# Editing a minibinder against pyridoxamine 5'-phosphate oxidase

The surface that this binder covered on pyridoxamine 5'-phosphate oxidase, from Micrococcales, was a patchwork of strands, loops and helices. Several arginines, a tryptophan and a tyrosine lay among small glycines and serines.

Target sequence: MSFDDVRDLLDRTEVVAVVTTRAGGSQVATPIWAMVVDGVPYLRSAYGAGSWWYRHAVSGRPVAIALGDGAVAERDRDAALSLPRTQVRVTHVPADDPVQDRIDEELERKYAHAPRSSIDPTRSVEARAATLRVEPAEA

Starting binder sequence: SKMNRIIADAKKVAKKLGNKKAVKELDKLKKRLNGMDDPLTAVAILVDFILRFEYESRVAGAEEKYLKEIRKVLAKADALREELEAEEAAAAQ

Computed backbone of the complex, before any changes:
């Protein structure tokens, strides 16, 4: 699956499953919201950098996007691990990067149907500090 | 178990805050997490809950002393996570 296909999936899909790798090599799927701004996908950890998926994602170990509806991971993370996946690279976006306001706008547009209790944490100071750009994996 | 003690500590703070909803959520979480086959994922879910609990308490205007108590519970959960992940990594070698 090309990176263009991954970007399009992240843009059109309400919940994506991000597959991260623990220190011992085992993998975990986590349901996450995604925002595409100017063709570039972003992920945020809604409650900040302390979450395990975020820590694993920034560890340098493999990160992948599951191909399909990631909402399955909300109740059955093993089922999400059965989906095909495409490896990606993630890069931290500084909290003061101008793109952060653009990500906020896209979050409000894409998830306008969600309750404020889900949206507001994703716009918090903690979430802005825990924002990742999704990039093609390098060969 | 250390996880059950951490859940109990979180419940104590929720009770001090008068947060009956959080107490009920923690009771349900305890049952769910004790039923899981993967203790590392169970503790990861607990960490996520405590992060959310701290955020929601803070935006609801909870006193700083209670927020500090929640953060101490979070530190215990994170320490357990590190212990379990180190054990998993050692077993994989």
């Amino acid at each position: 699956m090309s990176f263009d296909d991954v970007r399009d999936l992240l843009d059109r899909t309400e919940v994506v499953a991000v597959v991260t790798t623990r220190a011992g090599g085992s993998q975990v799927a986590t349901p996450i919201w995604a925002m595409v701004v100017d063709g570039v996908p972003y992920l945020r950890s809604a409650y900040g950098a302390g979450s395990w998926w975020y820590r694993h994602a920034v560890s340098g170990r493999p990160v992948a996007i599951a191909l399909g509806d990631g909402a399955v991971a909300e109740r059955d993370r093993d089922a999400a691990l059965s989906l095909p996946r495409t490896q990606v690279r993630v890069t931290h976006v500084p909290a003061d990067d101008p793109v952060q306001d653009r990500i906020d706008e896209e979050l409000e547009r894409k998830y306008a149907h969600a309750p404020r209790s889900s949206i507001d944490p994703t716009r918090s100071v903690e979430a802005r500090a825990a924002t990742l750009r999704v990039e093609p994996a390098e060969a | 178990s250390k996880m059950n003690r951490i859940i109990a500590d979180a419940k104590k703070v929720a009770k001090k805050l008068g947060n009956k909803k959080a107490v009920k959520e923690l009771d349900k979480l305890k049952k769910r997490l004790n039923g899981m086959d993967d203790p590392l994922t169970a503790v990861a879910i607990l960490v996520d809950f405590i992060l959310r609990f701290e955020y929601e308490s803070r935006v609801a205007g909870a006193e700083e002393k209670y927020l500090k108590e929640i953060r101490k519970v979070l530190a215990k959960a994170d320490a357990l996570r590190e212990e379990l992940e180190a054990e998993e990594a050692a077993a994989a070698q």

The 93-residue binder met this surface with its third and fourth helices and a loop. All structures and changes in binding described here were computed, not measured. Each mutant was made from, and compared with, the current lead, initially the starting design.

## Y to A at position 55

Changing Y to A at position 55, in helix 3, was predicted to be neutral. The tyrosine had rested against target Y47 and P121, while alanine reached only Y47. New contacts elsewhere, including a hydrogen bond from binder D48 to the backbone of target W52, may have compensated. The edit was not kept.

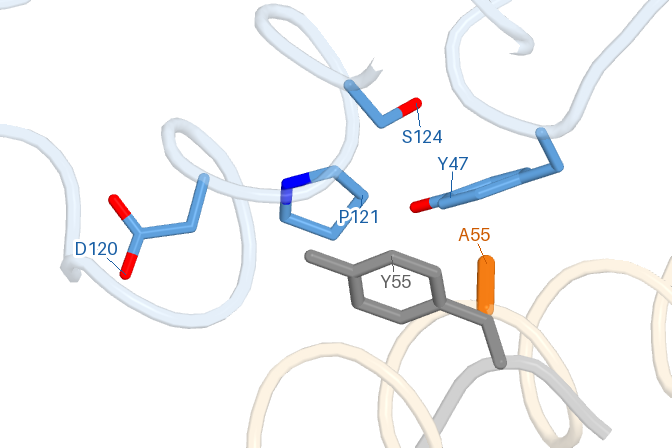
Y to A at position 55 near target Y47, D120, P121 and S124, with the old side chain gray, the new one orange and target residues blue. Each close-up shows one of several predicted models, with close polar atoms joined by dashes; the text goes by what most predictions agree on, which may be fewer bonds.

## A to V at position 44

With A to V at position 44, in helix 3, predicted affinity decreased sharply. Valine touched target W52 as alanine had, but binder E85 lost its salt bridge to target R61. The extra bulk may have shifted the binder.

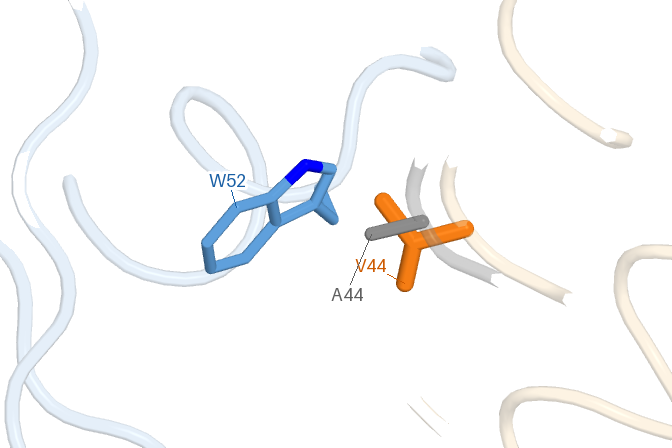
A to V at position 44, beside target W52.

## E to A at position 88

The edit of E to A at position 88, in helix 4, was predicted to be strongly deleterious. Glutamate had formed a salt bridge with target R22 and a hydrogen bond to target S26. Alanine, short and uncharged, could offer neither and only grazed target G24.

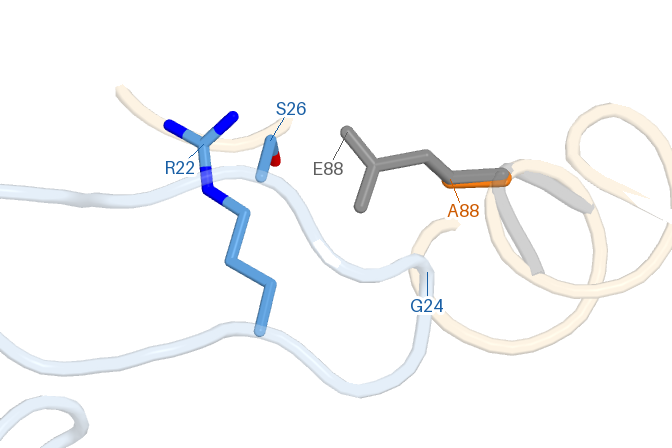
E to A at position 88, with target R22, G24 and S26.

## D to L at position 38

The modelled interface deteriorated greatly with D to L at position 38, in the binder's loop. Aspartate had also paired with the positive charge of target R22. Leucine gave up that salt bridge for a faint contact with target D78.

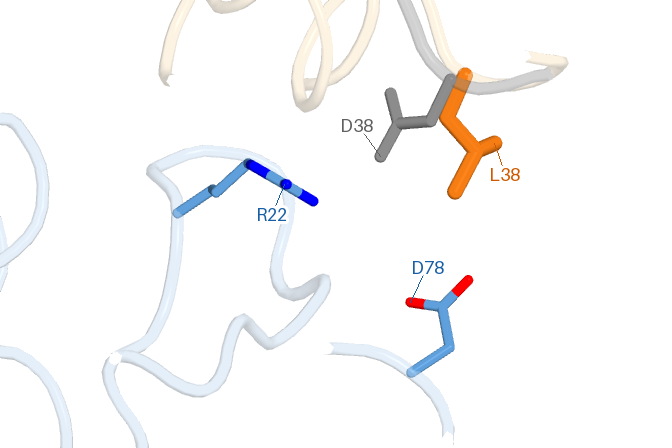
D to L at position 38, with target R22 and D78.

## V to F at position 47

Changing V to F at position 47, in helix 3, was predicted to diminish binding. Valine had scarcely reached target G50. Phenylalanine settled against it, but binder L51 lost its own contact there, suggesting that the ring displaced its neighbour.

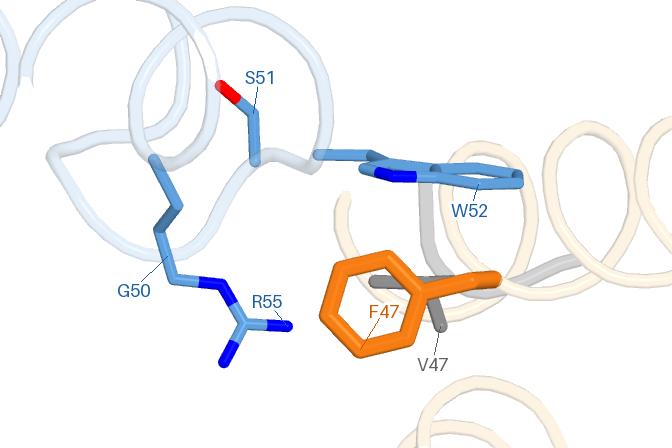
V to F at position 47, with target G50, S51, W52 and R55.

## D to T at position 38

Predicted affinity decreased steeply for the mutant with D to T at position 38. Threonine hydrogen-bonded to target D78, but the loop's salt bridge to target R22 was gone. Polarity alone apparently could not replace the negative charge.

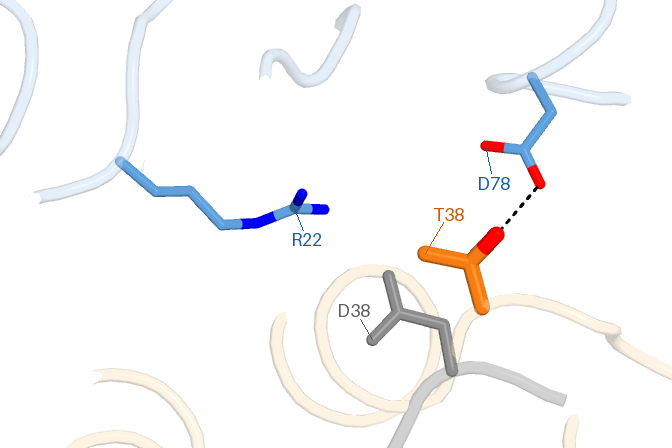
D to T at position 38, with target R22 and D78.

## R to P at position 58

An edit of R to P at position 58, in helix 3, was predicted to be highly deleterious. Arginine had made a salt bridge with target E126. The mutant could not be placed reliably, so its contacts were unknown. Proline lacks both the charge and a backbone amide hydrogen, and may have disrupted the helix.

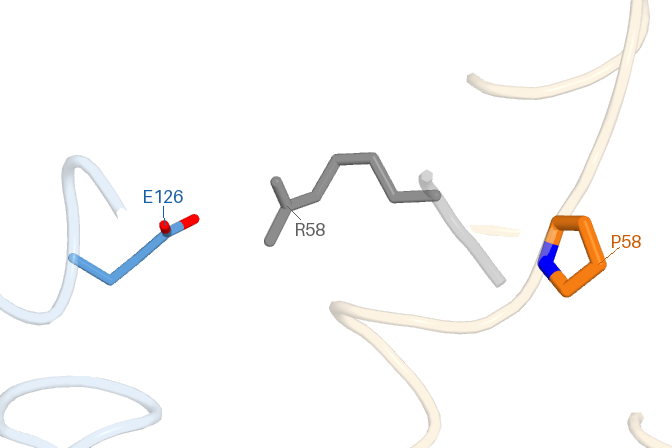
R to P at position 58, overlaid on the earlier design's pose, with target E126.

## Y to I at position 55

With Y to I at position 55, the modelled interface deteriorated severely. Isoleucine still touched target Y47 and P121, though binder R81 and E85 lost contacts. Since alanine had been tolerated, losing the ring was an unlikely cause. Isoleucine's branching close to the backbone may have suited this helical site poorly.

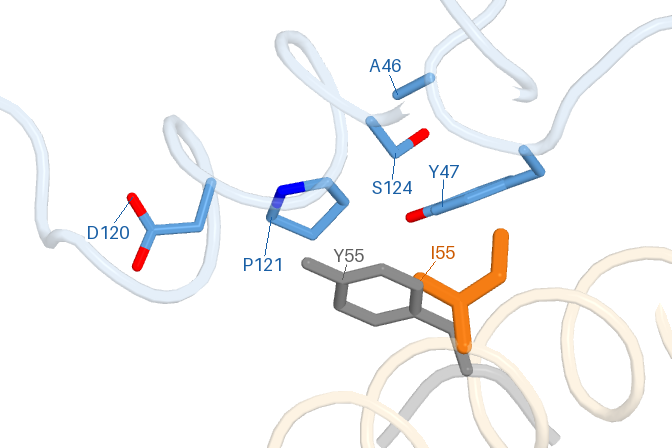
Y to I at position 55, with target Y47, D120, P121 and S124.

## D to Y at position 38

Changing D to Y at position 38 was predicted to diminish binding greatly. Tyrosine lay against target R22 and R77 and hydrogen-bonded to R22, but the salt bridge disappeared, as did binder T41's hydrogen bond to that arginine. Together with leucine and threonine, this pointed to a need for negative charge.

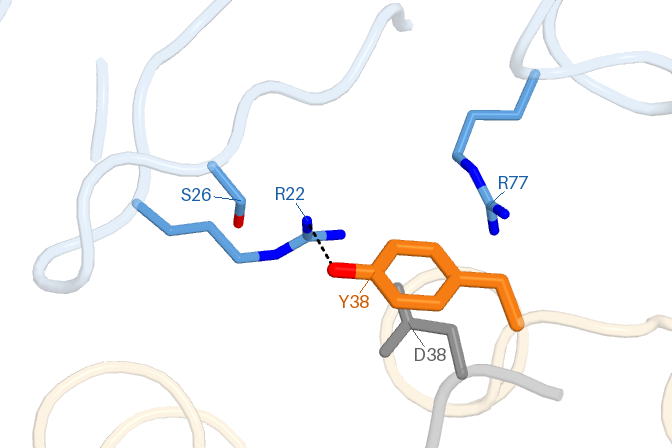
D to Y at position 38, with target R22, S26 and R77.

## E to Q at position 85

A large decrease in predicted affinity followed E to Q at position 85, in helix 4. Glutamine still touched target A23 and hydrogen-bonded to target H56, but lacked glutamate's salt bridge to target R61 and its bond to the A23 backbone. The side chains are similar in shape, so charge or hydrogen bonding probably mattered.

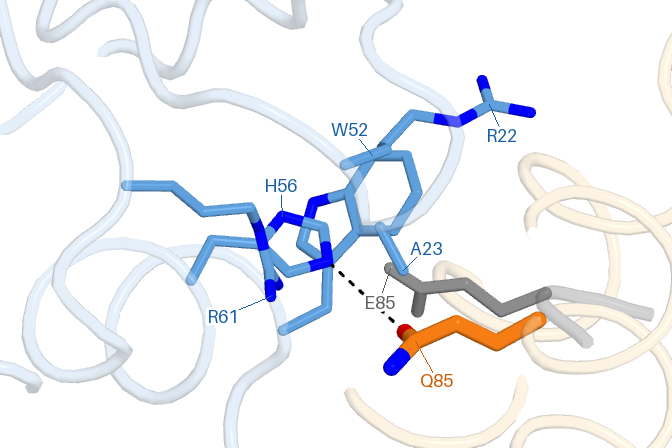
E to Q at position 85, with target A23, H56 and R61.

## A to R at position 44

The edit of A to R at position 44 was predicted to be severely deleterious. No trustworthy placement emerged for this mutant. A long, charged side chain plausibly could not fit where alanine had nestled against target W52.

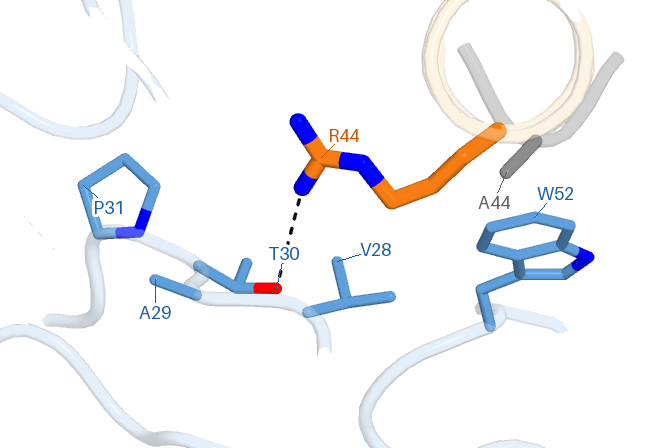
A to R at position 44, with target V28, A29, T30, P31 and W52.

## E to L at position 85

After E to L at position 85, the modelled interface deteriorated sharply. Glutamate's links to target A23, H56 and R61 gave way to a light brush with target R22. Leucine's side chain cannot hydrogen-bond, which likely made it a poor match for this polar patch.

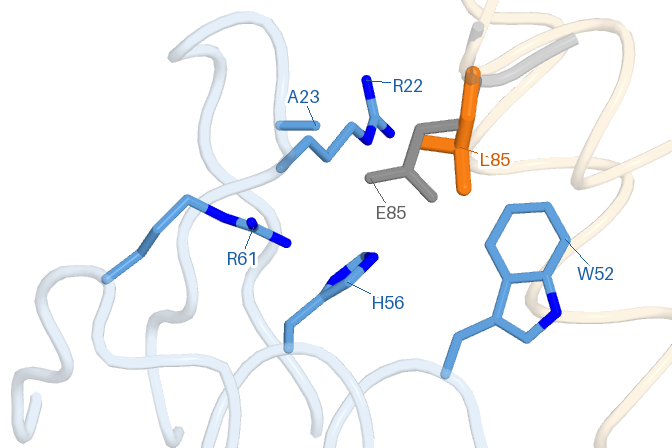
E to L at position 85, with target R22, A23, H56 and R61.

## A to L at position 44

Predicted affinity decreased greatly with A to L at position 44. Leucine kept alanine's contact with target W52, while binder R32 came near the similarly positive target R77. As with valine and arginine, the simplest reading was a shortage of room.

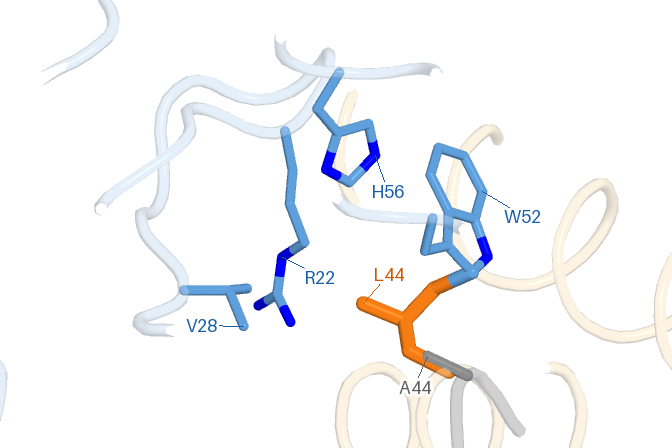
A to L at position 44, with target R22, V28, W52 and H56.

## L to F at position 51

Changing L to F at position 51, in helix 3, was predicted to diminish binding severely. Leucine had covered target G50 and S51, whereas phenylalanine lay across target Y47, G48 and G50. The contacts gave no clear explanation, though a rigid ring may have fitted this loop less well.

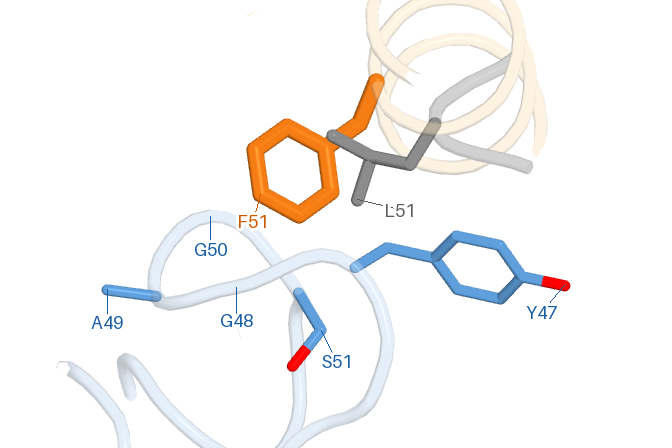
L to F at position 51, with target Y47, G48, A49, G50 and S51.

## D to N at position 78

With D to N at position 78, in helix 4, the modelled interface improved greatly. Aspartate had formed a salt bridge with target R55. Asparagine, whose amide can both donate and accept, hydrogen-bonded to target W52 and R55.

The surroundings shifted too. Binder E82 met target W52 as binder A44 left it, and binder T41 reached target R77. Binder R81 no longer sat by the like charge of target R55, although it now lay near target R22. The new bonds and this resettling may together have outweighed the lost salt bridge. This mutant became the current lead.

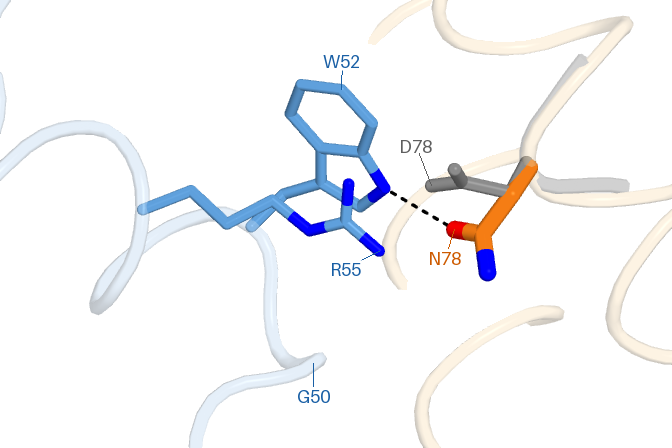
D to N at position 78, with target G50, W52 and R55.

## R to F at position 52

Made on the current lead carrying N78, R to F at position 52 was predicted to be strongly deleterious. Both side chains leaned from helix 3 onto target Y47. However, binder D48 lost its hydrogen bond to target S51, and target W52 exchanged binder V47 for L40, T41 and A44, suggesting that the helix had slipped.

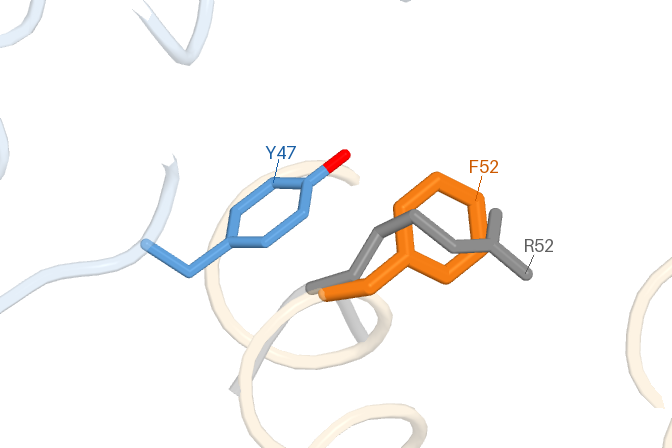
R to F at position 52, beside target Y47.

## V to W at position 47

For V to W at position 47, predicted affinity decreased steeply. In the current lead, valine rested on target W52. Tryptophan met target G50 instead and, like phenylalanine before it, seemed to crowd out binder L51. Hydrogen bonds from binder D48 to target S51 and from binder N78 to target W52 also vanished.

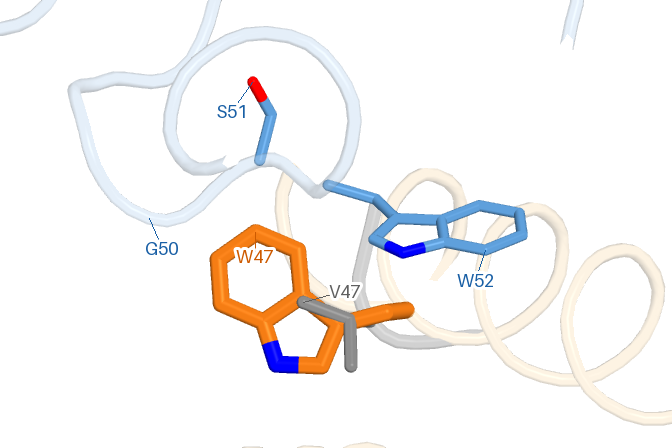
V to W at position 47, with target G50, S51 and W52.

## R to Y at position 81

The edit of R to Y at position 81, in helix 4, was predicted to boost binding. Arginine had touched target W52 but placed its positive charge near target R22. Tyrosine kept the W52 contact, added one with target H56 and hydrogen-bonded to R22. Trading repulsion for a hydrogen bond and aromatic packing probably helped. This mutant became the current lead.

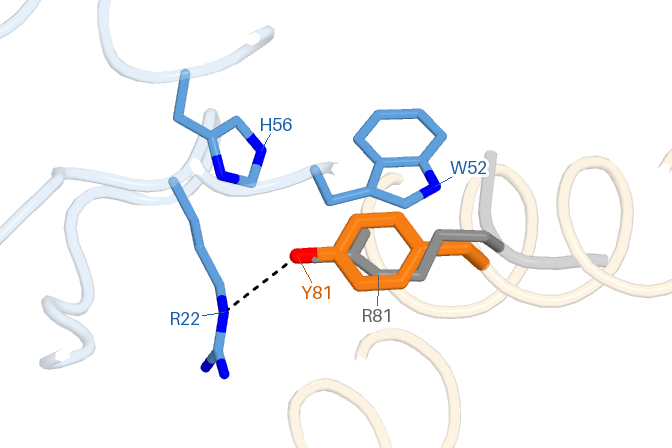
R to Y at position 81, with target R22, W52 and H56.

## What this target wants from a binder

The best design carried D to N at position 78 and R to Y at position 81. Its interface was modelled with confidence and was greatly improved over the start.

Final binder sequence: SKMNRIIADAKKVAKKLGNKKAVKELDKLKKRLNGMDDPLTAVAILVDFILRFEYESRVAGAEEKYLKEIRKVLAKANALYEELEAEEAAAAQ

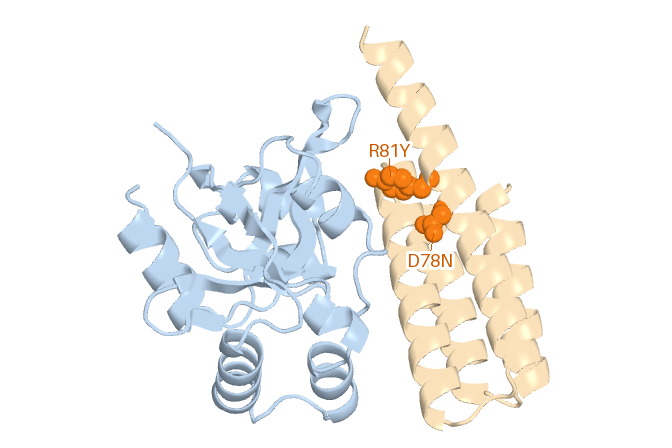
The final complex, with the target pale blue, the binder pale orange and the edited side chains N78 and Y81 as orange spheres.

The predictions favored acidic binder residues, D38 and E88, around target R22, and glutamate at position 85 beside target A23 and H56. Near target W52, they preferred a neutral amide at binder position 78 and tyrosine at 81, so a salt bridge was not always the best choice.

Along helix 3, they favored A44, V47 and L51 over bulkier residues, R52 over phenylalanine and R58 over proline. Binder position 55 accepted tyrosine or alanine but not isoleucine. The things to avoid, by these predictions, were neutralizing the acids at 38, 85 and 88, enlarging the snug side chains of helix 3, putting proline in that helix, and leaving a positive charge at 81 beside the target's arginines.